# Mutating a minibinder against the lipoprotein GldH

A lone histidine stands out in the site examined here, a set of strands flanked by loops and a short helical stretch. The target is the gliding motility lipoprotein GldH from a Flavobacteriaceae bacterium, and the binder is a three-helix protein of 64 residues. All structures and outcomes come from computation, and none has been confirmed by experiment.

Target sequence: MRGFSFILITFFVLILSCKDEDTLYSSHIETKGAWLKNEPIKASLEINESPIDIYLILKLNEDYPFSNIYLLSNISSPDLKITDTISFKFDYSKNKSLLSRQMRIKTFRIPIHKNMNLNERTSVEISHAVRFIDSTRPVMKLEGILDVGILVNKSNEEI

Starting binder: MSDEAWRIYTELQFAFQALADGELKIYEASLEKFRKFLEKASEEDRRKIEEDYEFFKEQVRKAQ

In silico complex, binder last:
Amino acid sequence: MRGFSFILITFFVLILSCKDEDTLYSSHIETKGAWLKNEPIKASLEINESPIDIYLILKLNEDYPFSNIYLLSNISSPDLKITDTISFKFDYSKNKSLLSRQMRIKTFRIPIHKNMNLNERTSVEISHAVRFIDSTRPVMKLEGILDVGILVNKSNEEI
Amino acid sequence: MSDEAWRIYTELQFAFQALADGELKIYEASLEKFRKFLEKASEEDRRKIEEDYEFFKEQVRKAQ
């Protein structure tokens, strides 16, 4: 391997890193302190790229009363319907530092679906499916959620 | 907040959250992504987000 070739390869990698922008869709709603069960976050995707990753972004404050969240995801197109129930545990085990305890807003990136082939018209609807402890009753007004967002990225090729 | 500003601010929040949790590799990656997004932001969004970044850095310094 020649030294000139190493320099050229290194320079090429740096250029590629500078131009990597893989977000294909983003939207969010401010939930005014609570996420209502009957108000799912919705996205209408007209992206013809594949494969893609779909994430939900949640921003929680100290009023959120649970250690986890249950989500109901409905992804549909003319040719496909996918319904998923996602359970996500909020990991607070690292809350040992003074800074960690002082942070009022915790932000989470929750995988909804990965490596999905997207149809031209694809609907995504995500709602919470939280229930009261020791009860079958749903929580209609899920307090402590400040922001709910959908992010769609181009899937990364694993090398 | 626009979706672009929301995305930039979200990555800043991930970075500081990771730092507070002691996840140094995640912090460094999230901070680099934040800086790249911030370079592309409008001057108005950049100025406001940079003010919050400097404020948070000061809170980190005080907590140590």
């Amino acid at each position: 391997m020649r030294g000139f070739s190493f320099i050229l390869i290194t320079f090429f990698v740096l250029i590629l890193s500078c131009k990597d922008e893989d977000t294909l869709y983003s939207s969010h709603i401010e939930t005014k302190g609570a996420w209502l069960k009957n108000e799912p976050i919705k996205a209408s995707l007209e992206i013809n790229e594949s494969p893609i990753d779909i994430y939900l972004i949640l921003k929680l404050n100290e009023d959120y009363p649970f250690s986890n969240i249950y989500l109901l995801s409905n992804i549909s197109s003319p040719d496909l319907k996918i319904t998923d129930t996602i359970s996500f545990k909020f990991d607070y085990s690292k809350n040992k530092s003074l800074l960690s305890r002082q942070m009022r807003i915790k932000t989470f990136r929750i995988p909804i679906h990965k490596n999905m082939n997207l149809n031209e018209r694809t609907s995504v609807e995500i709602s919470h499916a939280v229930r009261f402890i020791d009860s079958t009753r749903p929580v209609m007004k899920l307090e402590g959620i400040l922001d709910v967002g959908i992010l769609v990225n181009k899937s990364n090729e694993e090398i | 907040m626009s979706d672009e500003a929301w995305r930039i601010y979200t990555e800043l929040q991930f970075a500081f959250q990771a730092l507070a949790d002691g996840e140094l590799k995640i912090y460094e990656a999230s901070l680099e992504k934040f800086r790249k997004f911030l370079e592309k932001a409008s001057e108005e969004d950049r100025r406001k987000i940079e003010e919050d970044y400097e404020f948070f850095k000061e809170q980190v310094r005080k907590a140590q």

Binder helix 1 initially lies across the target's strands, with Trp6 beside that histidine, target His28. Each step mutates the running best, which at first is the starting binder.

## 1. W6R

As a variant of the running best, W6R is predicted to be a far weaker binder. Trp6, in helix 1, rests against target Ser26, His28, Ile57, Gly149 and Leu151 and hydrogen-bonds to Asp147. With arginine, no reliable binding arrangement emerges. A flexible, charged chain probably cannot replace the broad indole ring, and tryptophan stays.

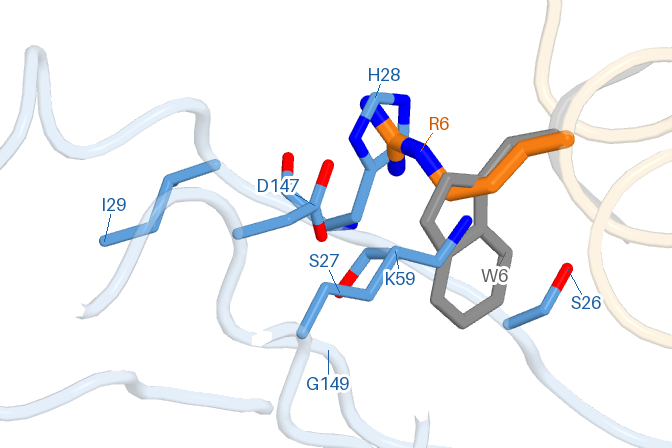
W6R is laid onto the earlier pose near target His28, Lys59 and Asp147, with the old side chain gray, the new one orange and target residues blue. The close-ups each come from a single predicted structure, whose polar contacts are dashed; a bond that most other predictions lack is treated as absent in the text.

## 2. F55M + Q59E

With F55M + Q59E, the binder is predicted to grip the target better. Neither original helix 3 residue holds a lasting contact, nor does Met55. Glu59, however, hydrogen-bonds to target Ser100, and binder Arg7 gains contacts with target Thr23 and Ser26. The carboxylate is a plausible contributor, though its effect is not isolated. Both mutations are carried forward.

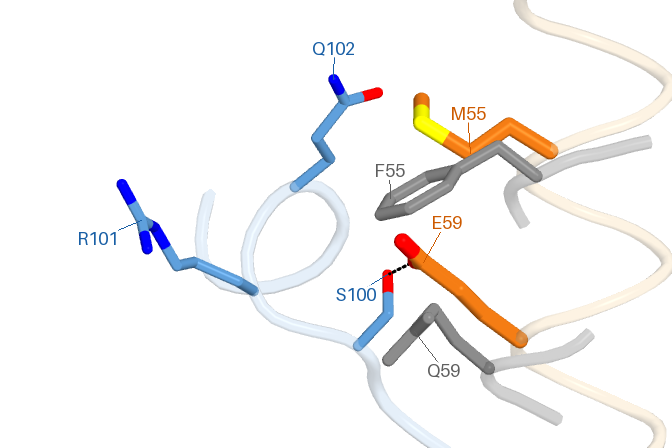
Q59E and F55M are shown with target Ser100, Arg101 and Gln102.

## 3. D3E + F16M

The modelled interaction between the target and the D3E + F16M variant suffers. In helix 1, Glu3 preserves the aspartate's hydrogen bonds to target His28, but both it and binder Arg7 lose touch with target Ser26. Met16 meets target Met103 as phenylalanine did. Either the longer acid or the missing ring could be responsible, and neither mutation is kept.

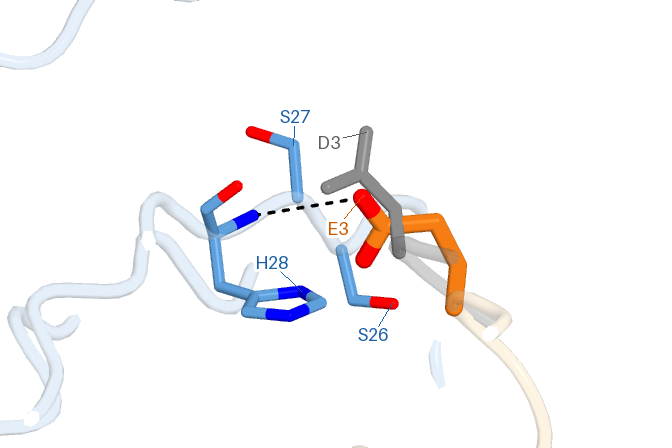
D3E is shown with target Ser26, Ser27 and His28.

## 4. F14Q + F56L

F14Q + F56L counts as a heavy loss for predicted binding. Phe14 in helix 1 lies against target Ile57, Thr107, Phe108 and Arg109, while Phe56 in helix 3 touches target Gln102. The variant has no dependable placement. Putting a polar amide on the Phe14 patch seems the likelier cause, but both rings go together, and both are restored.

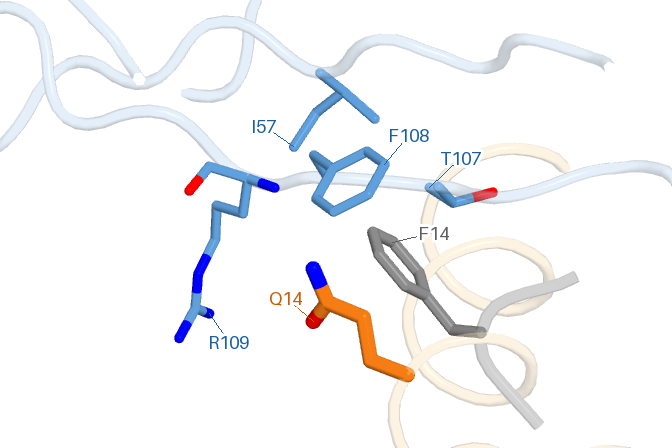
F14Q is shown with target Ile57, Thr107, Phe108 and Arg109.

## 5. R7Q + A63Y

With the running best as the baseline, R7Q + A63Y sharply lowers predicted affinity. In helix 1, Gln7 retains the arginine's contacts with target Thr23 and Leu151 and hydrogen-bonds to Ser26. Tyr63 in helix 3 gives up the alanine's contact with target Leu98, and binder Ala20 leaves target Leu99. Lost charge or poorer loop packing may explain the drop, and the pair is discarded.

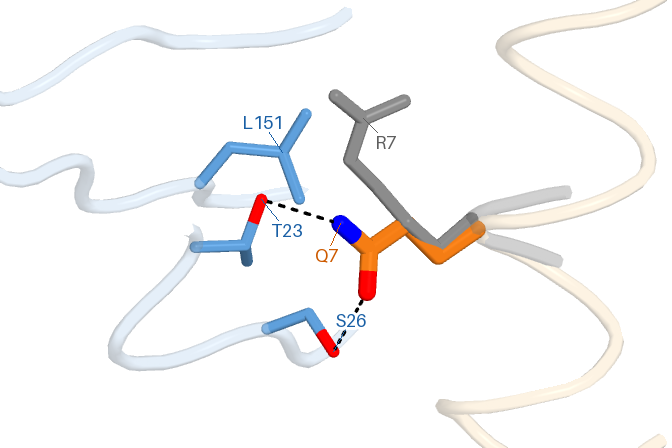
R7Q is shown with target Thr23, Ser26 and Leu151.

## 6. K40G

The K40G variant is expected to be a much weaker binder. Lys40 in helix 2 forms a salt bridge with target Asp22, which glycine cannot do. The binder shifts, and although its Arg7 trades a hydrogen bond to target Thr23 for pairing with Asp20, its Glu11 loses target Arg109. Glycine may also loosen the helix. Lysine stays.

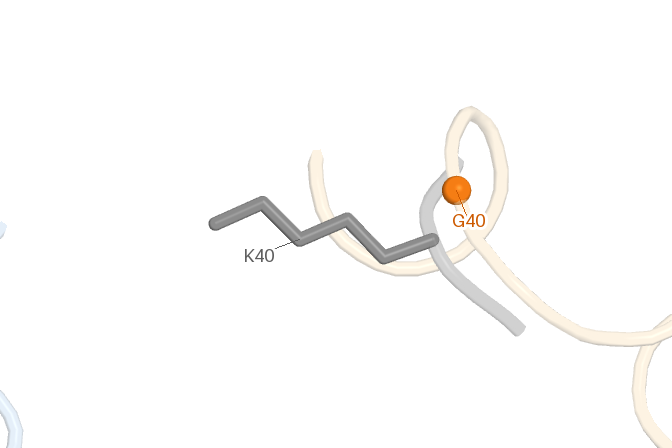
K40G is shown with the old binder laid onto the new pose and no target residue close enough to draw.

## 7. T10V + Q64N

With T10V + Q64N, the modelled grip is far worse. Thr10 in helix 1 hydrogen-bonds to target Lys59, whereas valine, similar in size but lacking the hydroxyl, touches target Ile57 instead. Binder Arg7 and Glu11 also lose contacts. The terminal position 64 stays out of the interface, so the hydroxyl is the likelier explanation. Neither mutation is kept.

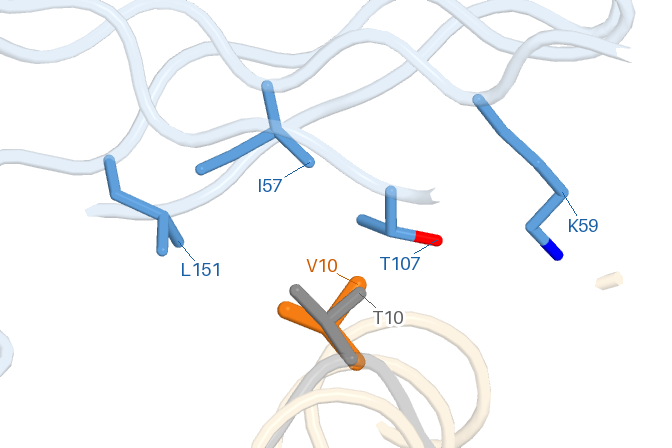
T10V is shown with target Ile57, Lys59, Thr107 and Leu151.

## 8. R7K

The predicted interaction with the R7K variant suffers greatly. Lysine still touches target Thr23 but loses the hydrogen bond to it, along with the packing on Ser26 and Leu151. Positive charge alone is therefore insufficient, and the reach and flat guanidinium group of arginine appear to matter. Arg7 is retained.

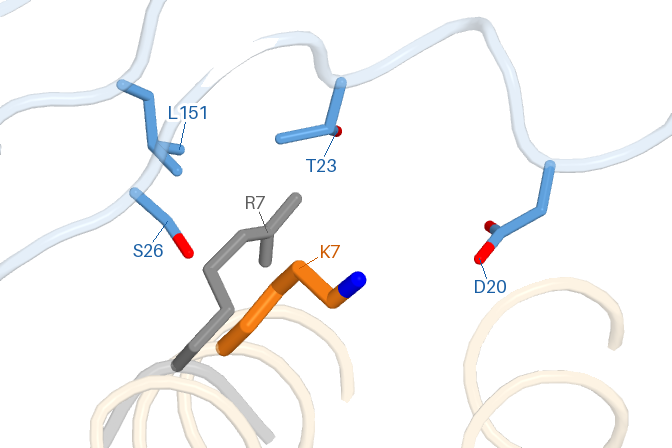
R7K is shown with target Asp20, Thr23, Ser26 and Leu151.

## 9. Q13E + D21N

Q13E + D21N amounts to a large setback for predicted binding. In helix 1, Glu13 replaces a hydrogen bond to target Lys59 with salt bridges to Lys59 and Arg101. Asn21 bonds to the backbone of target Lys94 and Lys96, a loop the aspartate only brushed. However, binder Thr10, Glu11 and Ala20 each lose a contact, which may outweigh these additions. Both mutations are dropped.

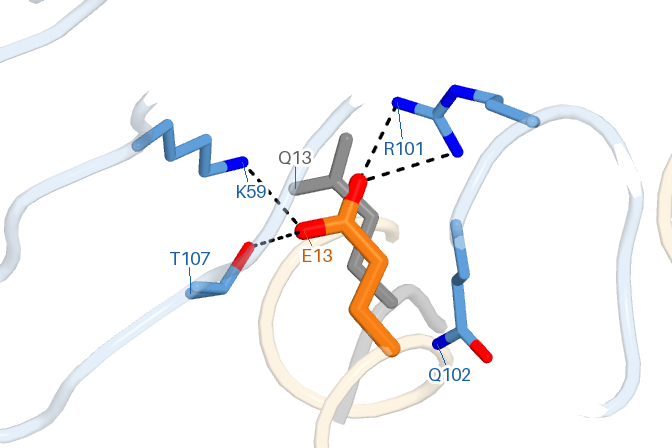
Q13E is shown with target Lys59, Arg101, Gln102 and Thr107.

## 10. K40R + E59S

Relative to the running best, K40R + E59S greatly lowers computed affinity. Arg40 does not maintain the salt bridge to target Asp22, and Ser59 leaves target Ser100 for Met103 and the Arg104 backbone. The binder shifts, shedding contacts at its Arg7, Glu11 and Gln13. Either lost anchor could account for this, and the pair is set aside.

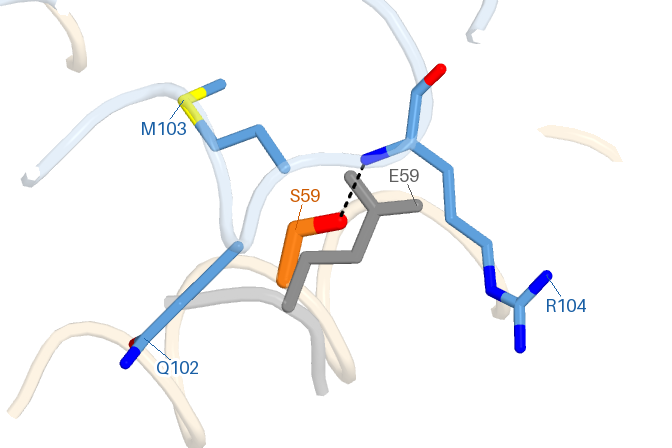
E59S is shown with target Gln102, Met103 and Arg104, the old binder laid onto the new pose.

## 11. S30H

As a variant of the running best, S30H is a stronger predicted binder. Ser30 in helix 2 has no stable partner, but the larger histidine reaches the target's terminal Ile159. Nearby, binder Lys33 pairs with target Glu157 and bonds to the Ile159 backbone. These gains apparently outweigh contacts lost at binder Arg7, Glu11 and Ala20. His30 is carried forward.

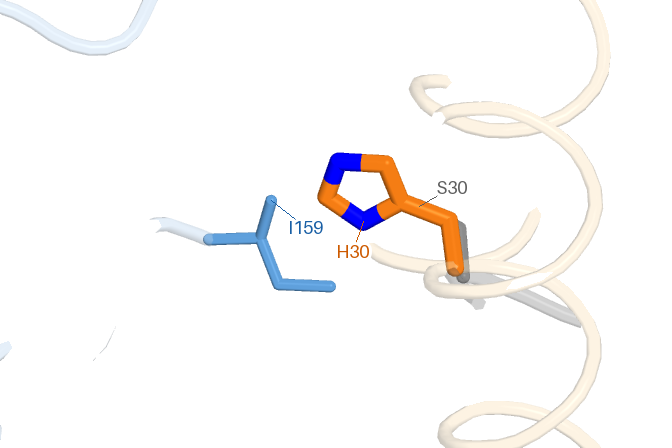
S30H is shown with target Ile159.

## 12. F14W + E59I

With F14W + E59I, the binder is expected to hold the target less well. Trp14 adds a hydrogen bond to the backbone of target Thr107 but loses Phe108, and Ile59 moves from target Ser100 to Gln102. Binder Thr10 and Lys33 also lose contacts, despite new packing on target Ser26 and Leu99. The larger ring or the missing acid may be responsible. Neither mutation is retained.

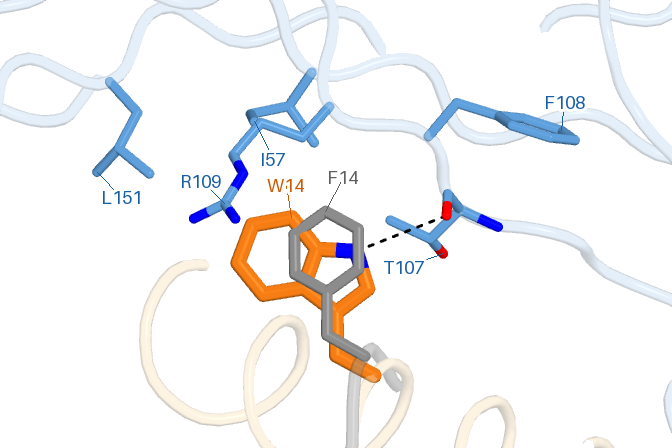
F14W is shown with target Ile57, Thr107, Phe108, Arg109 and Leu151.

## 13. V60Y

The modelled interaction with the V60Y variant is essentially unaffected. Val60 in helix 3 has no persistent contact in the running best, and tyrosine only grazes target Met103. Binder Trp6 regains target Ser26. The ring seems tolerated at this edge, but the running best is unchanged.

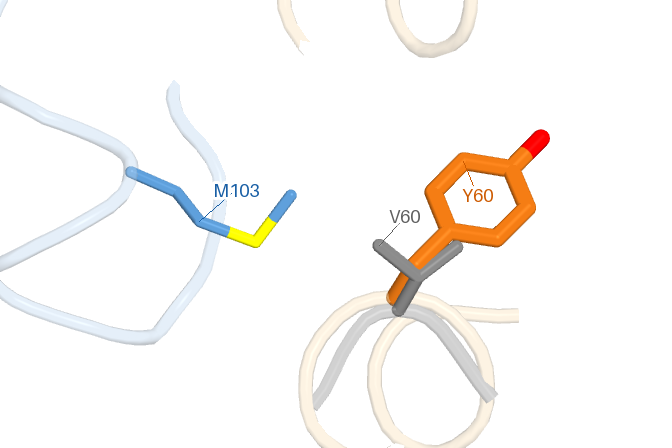
V60Y is shown with target Met103, the old binder laid onto the new pose.

## 14. E4K + V60Y

E4K + V60Y counts as a gain for predicted binding. Tyr60 again just brushes target Met103, and position 4 in helix 1 makes no lasting contact as either residue. Since V60Y alone is neutral, the gain points to E4K or the combination. The contacts do not explain it, although longer-range electrostatics might. Both mutations are carried forward.

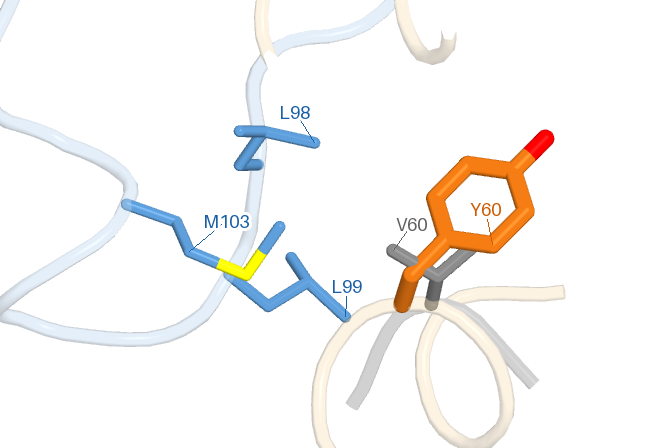
V60Y is shown with target Leu98, Leu99 and Met103.

## 15. D3I + E23A

Against the running best, D3I + E23A steeply lowers predicted affinity. Ile3 loses the aspartate's hydrogen bonds to target His28 and its packing on Ser26 and Ser27. Ala23, in the loop after helix 1, loses a salt bridge to target Lys94. The binder shifts, plausibly because polar anchors vanish at both ends of that helix. Both acids stay.

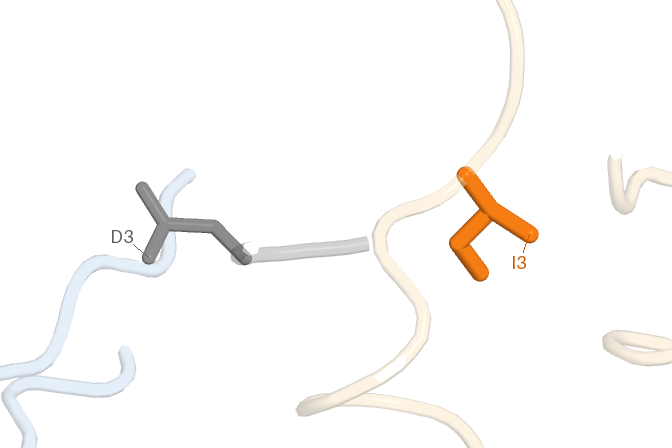
D3I is shown with the old binder laid onto the new pose and no target residue within drawing range.

## 16. E23Y + E59Q

The E23Y + E59Q variant is modelled as a far weaker binder. Tyr23 forfeits the salt bridge to target Lys94, and Gln59 loses the glutamate's contacts with target Ser100 and Met103. Both acids may suit this lysine- and arginine-rich stretch of the target, though their effects are not separated. The pair is discarded.

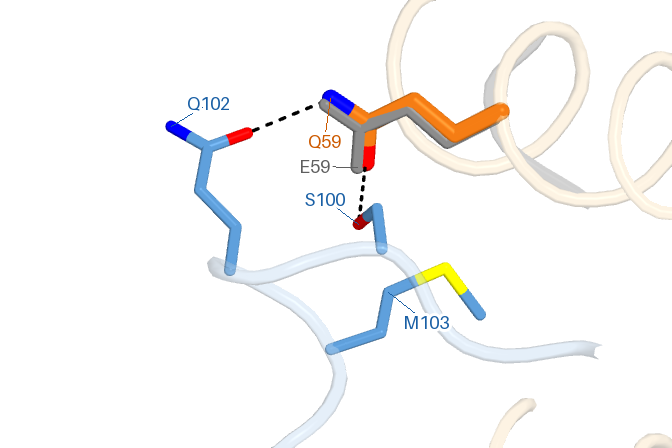
E59Q is shown with target Ser100, Gln102 and Met103.

## 17. D3A + K33R

With D3A + K33R, the predicted grip is worse. Ala3 cannot reproduce the hydrogen bonds to target His28 and scarcely reaches Ser26 and Ser27. In helix 2, Arg33 holds target Ile159 as lysine did, while binder Met1 and Phe37 lose target Glu30 and Asp22, respectively. The missing aspartate is the more probable cause, and neither mutation is kept.

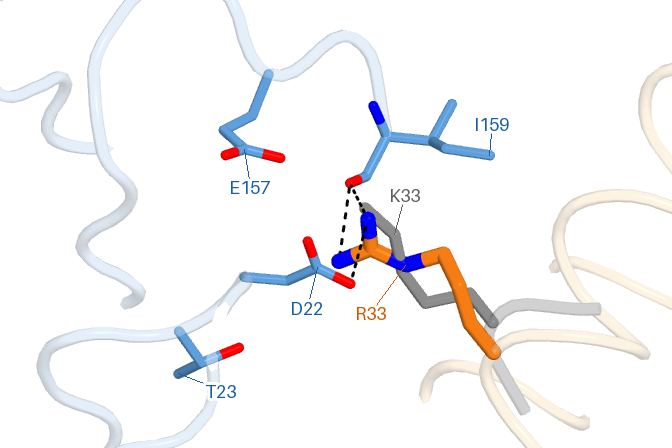
K33R is shown with target Asp22, Thr23, Glu157 and Ile159.

## 18. A20V + I49L

The computed interaction with the A20V + I49L variant benefits. Late in helix 1, Ala20 only skims target Asn95, whereas valine packs against target Leu99. Position 49 in helix 3 remains outside the interface. The nonpolar contact is a plausible source of the gain, despite losses at binder Met1 and Phe37, but Leu49 could also contribute. Both mutations are carried forward.

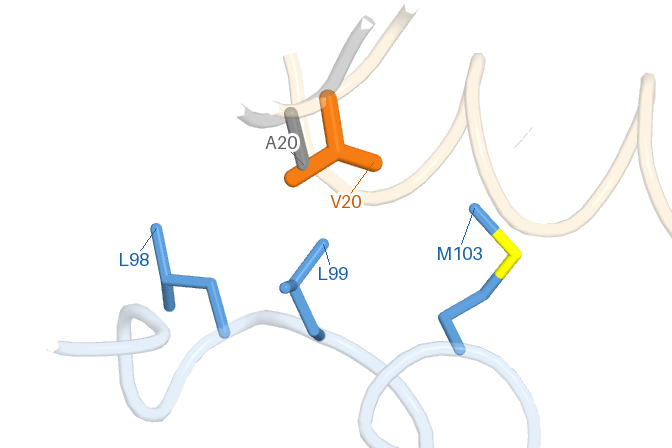
A20V is shown with target Leu98, Leu99 and Met103.

## 19. F14W + Q17M

F14W + Q17M registers as a major loss for predicted binding. Trp14 again exchanges target Phe108 for a backbone bond to Thr107. One helical turn away, Met17 touches target Lys106 and Thr107 but lacks the glutamine's hydrogen bond to that backbone. Binder Lys33 and Phe56 also lose contacts. The mutations may both disturb the fit along this strand, and neither is kept.

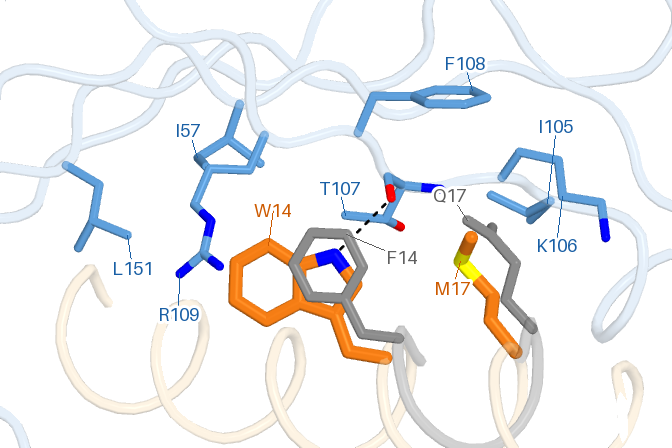
F14W and Q17M are shown with target Ile57, Lys106, Thr107, Phe108 and Arg109.

## The resulting design

The overall best is the design from step 18, carrying E4K + A20V + S30H + I49L + F55M + Q59E + V60Y. Its interface is modelled with confidence, and it is predicted to bind far better than the starting binder.

Final binder: MSDKAWRIYTELQFAFQALVDGELKIYEAHLEKFRKFLEKASEEDRRKLEEDYEMFKEEYRKAQ

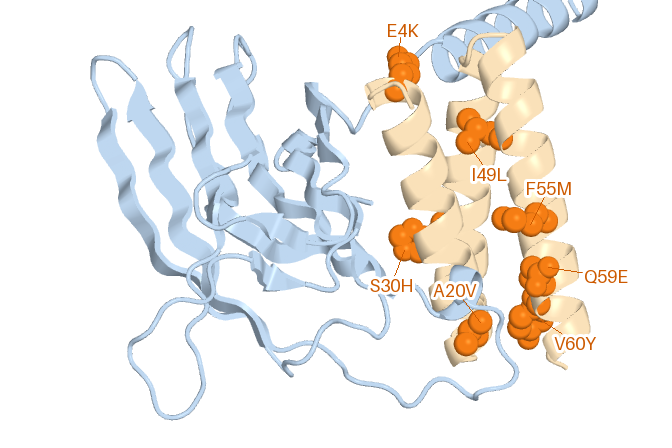
The final complex shows the target in pale blue, the binder in pale orange and side chains that differ from the start as orange spheres.

## What the target wants from a binder

The predictions favor two aromatic anchors on binder helix 1: Trp6 over target His28 and Ile57, and Phe14 against target Phe108 and Arg109. Around them, they favor specific polar side chains. Binder Asp3 bonds to target His28, Arg7 to Thr23, Thr10 and Gln13 to Lys59, and Gln17 to the Thr107 backbone.

At the edges, the favored binder offers Lys33 and Lys40 to the target loop bearing Lys19 and Asp22. It places Glu59 at target Ser100, the small nonpolar Val20 and Ala63 on target Leu99, and Phe16, Phe56 and Tyr60 around target Met103. Binder His30 and Glu23 also appear worth keeping, although their earlier contacts are not seen in the final model.

The predictions most directly disfavor arginine at binder position 6, lysine at 7 and glycine at 40. Evidence from paired mutations also argues against replacing Phe14 or the acids at 3, 23 and 59. Similar chemistry is no guarantee of fit here, and new salt bridges or hydrogen bonds may not repay the established contacts they displace.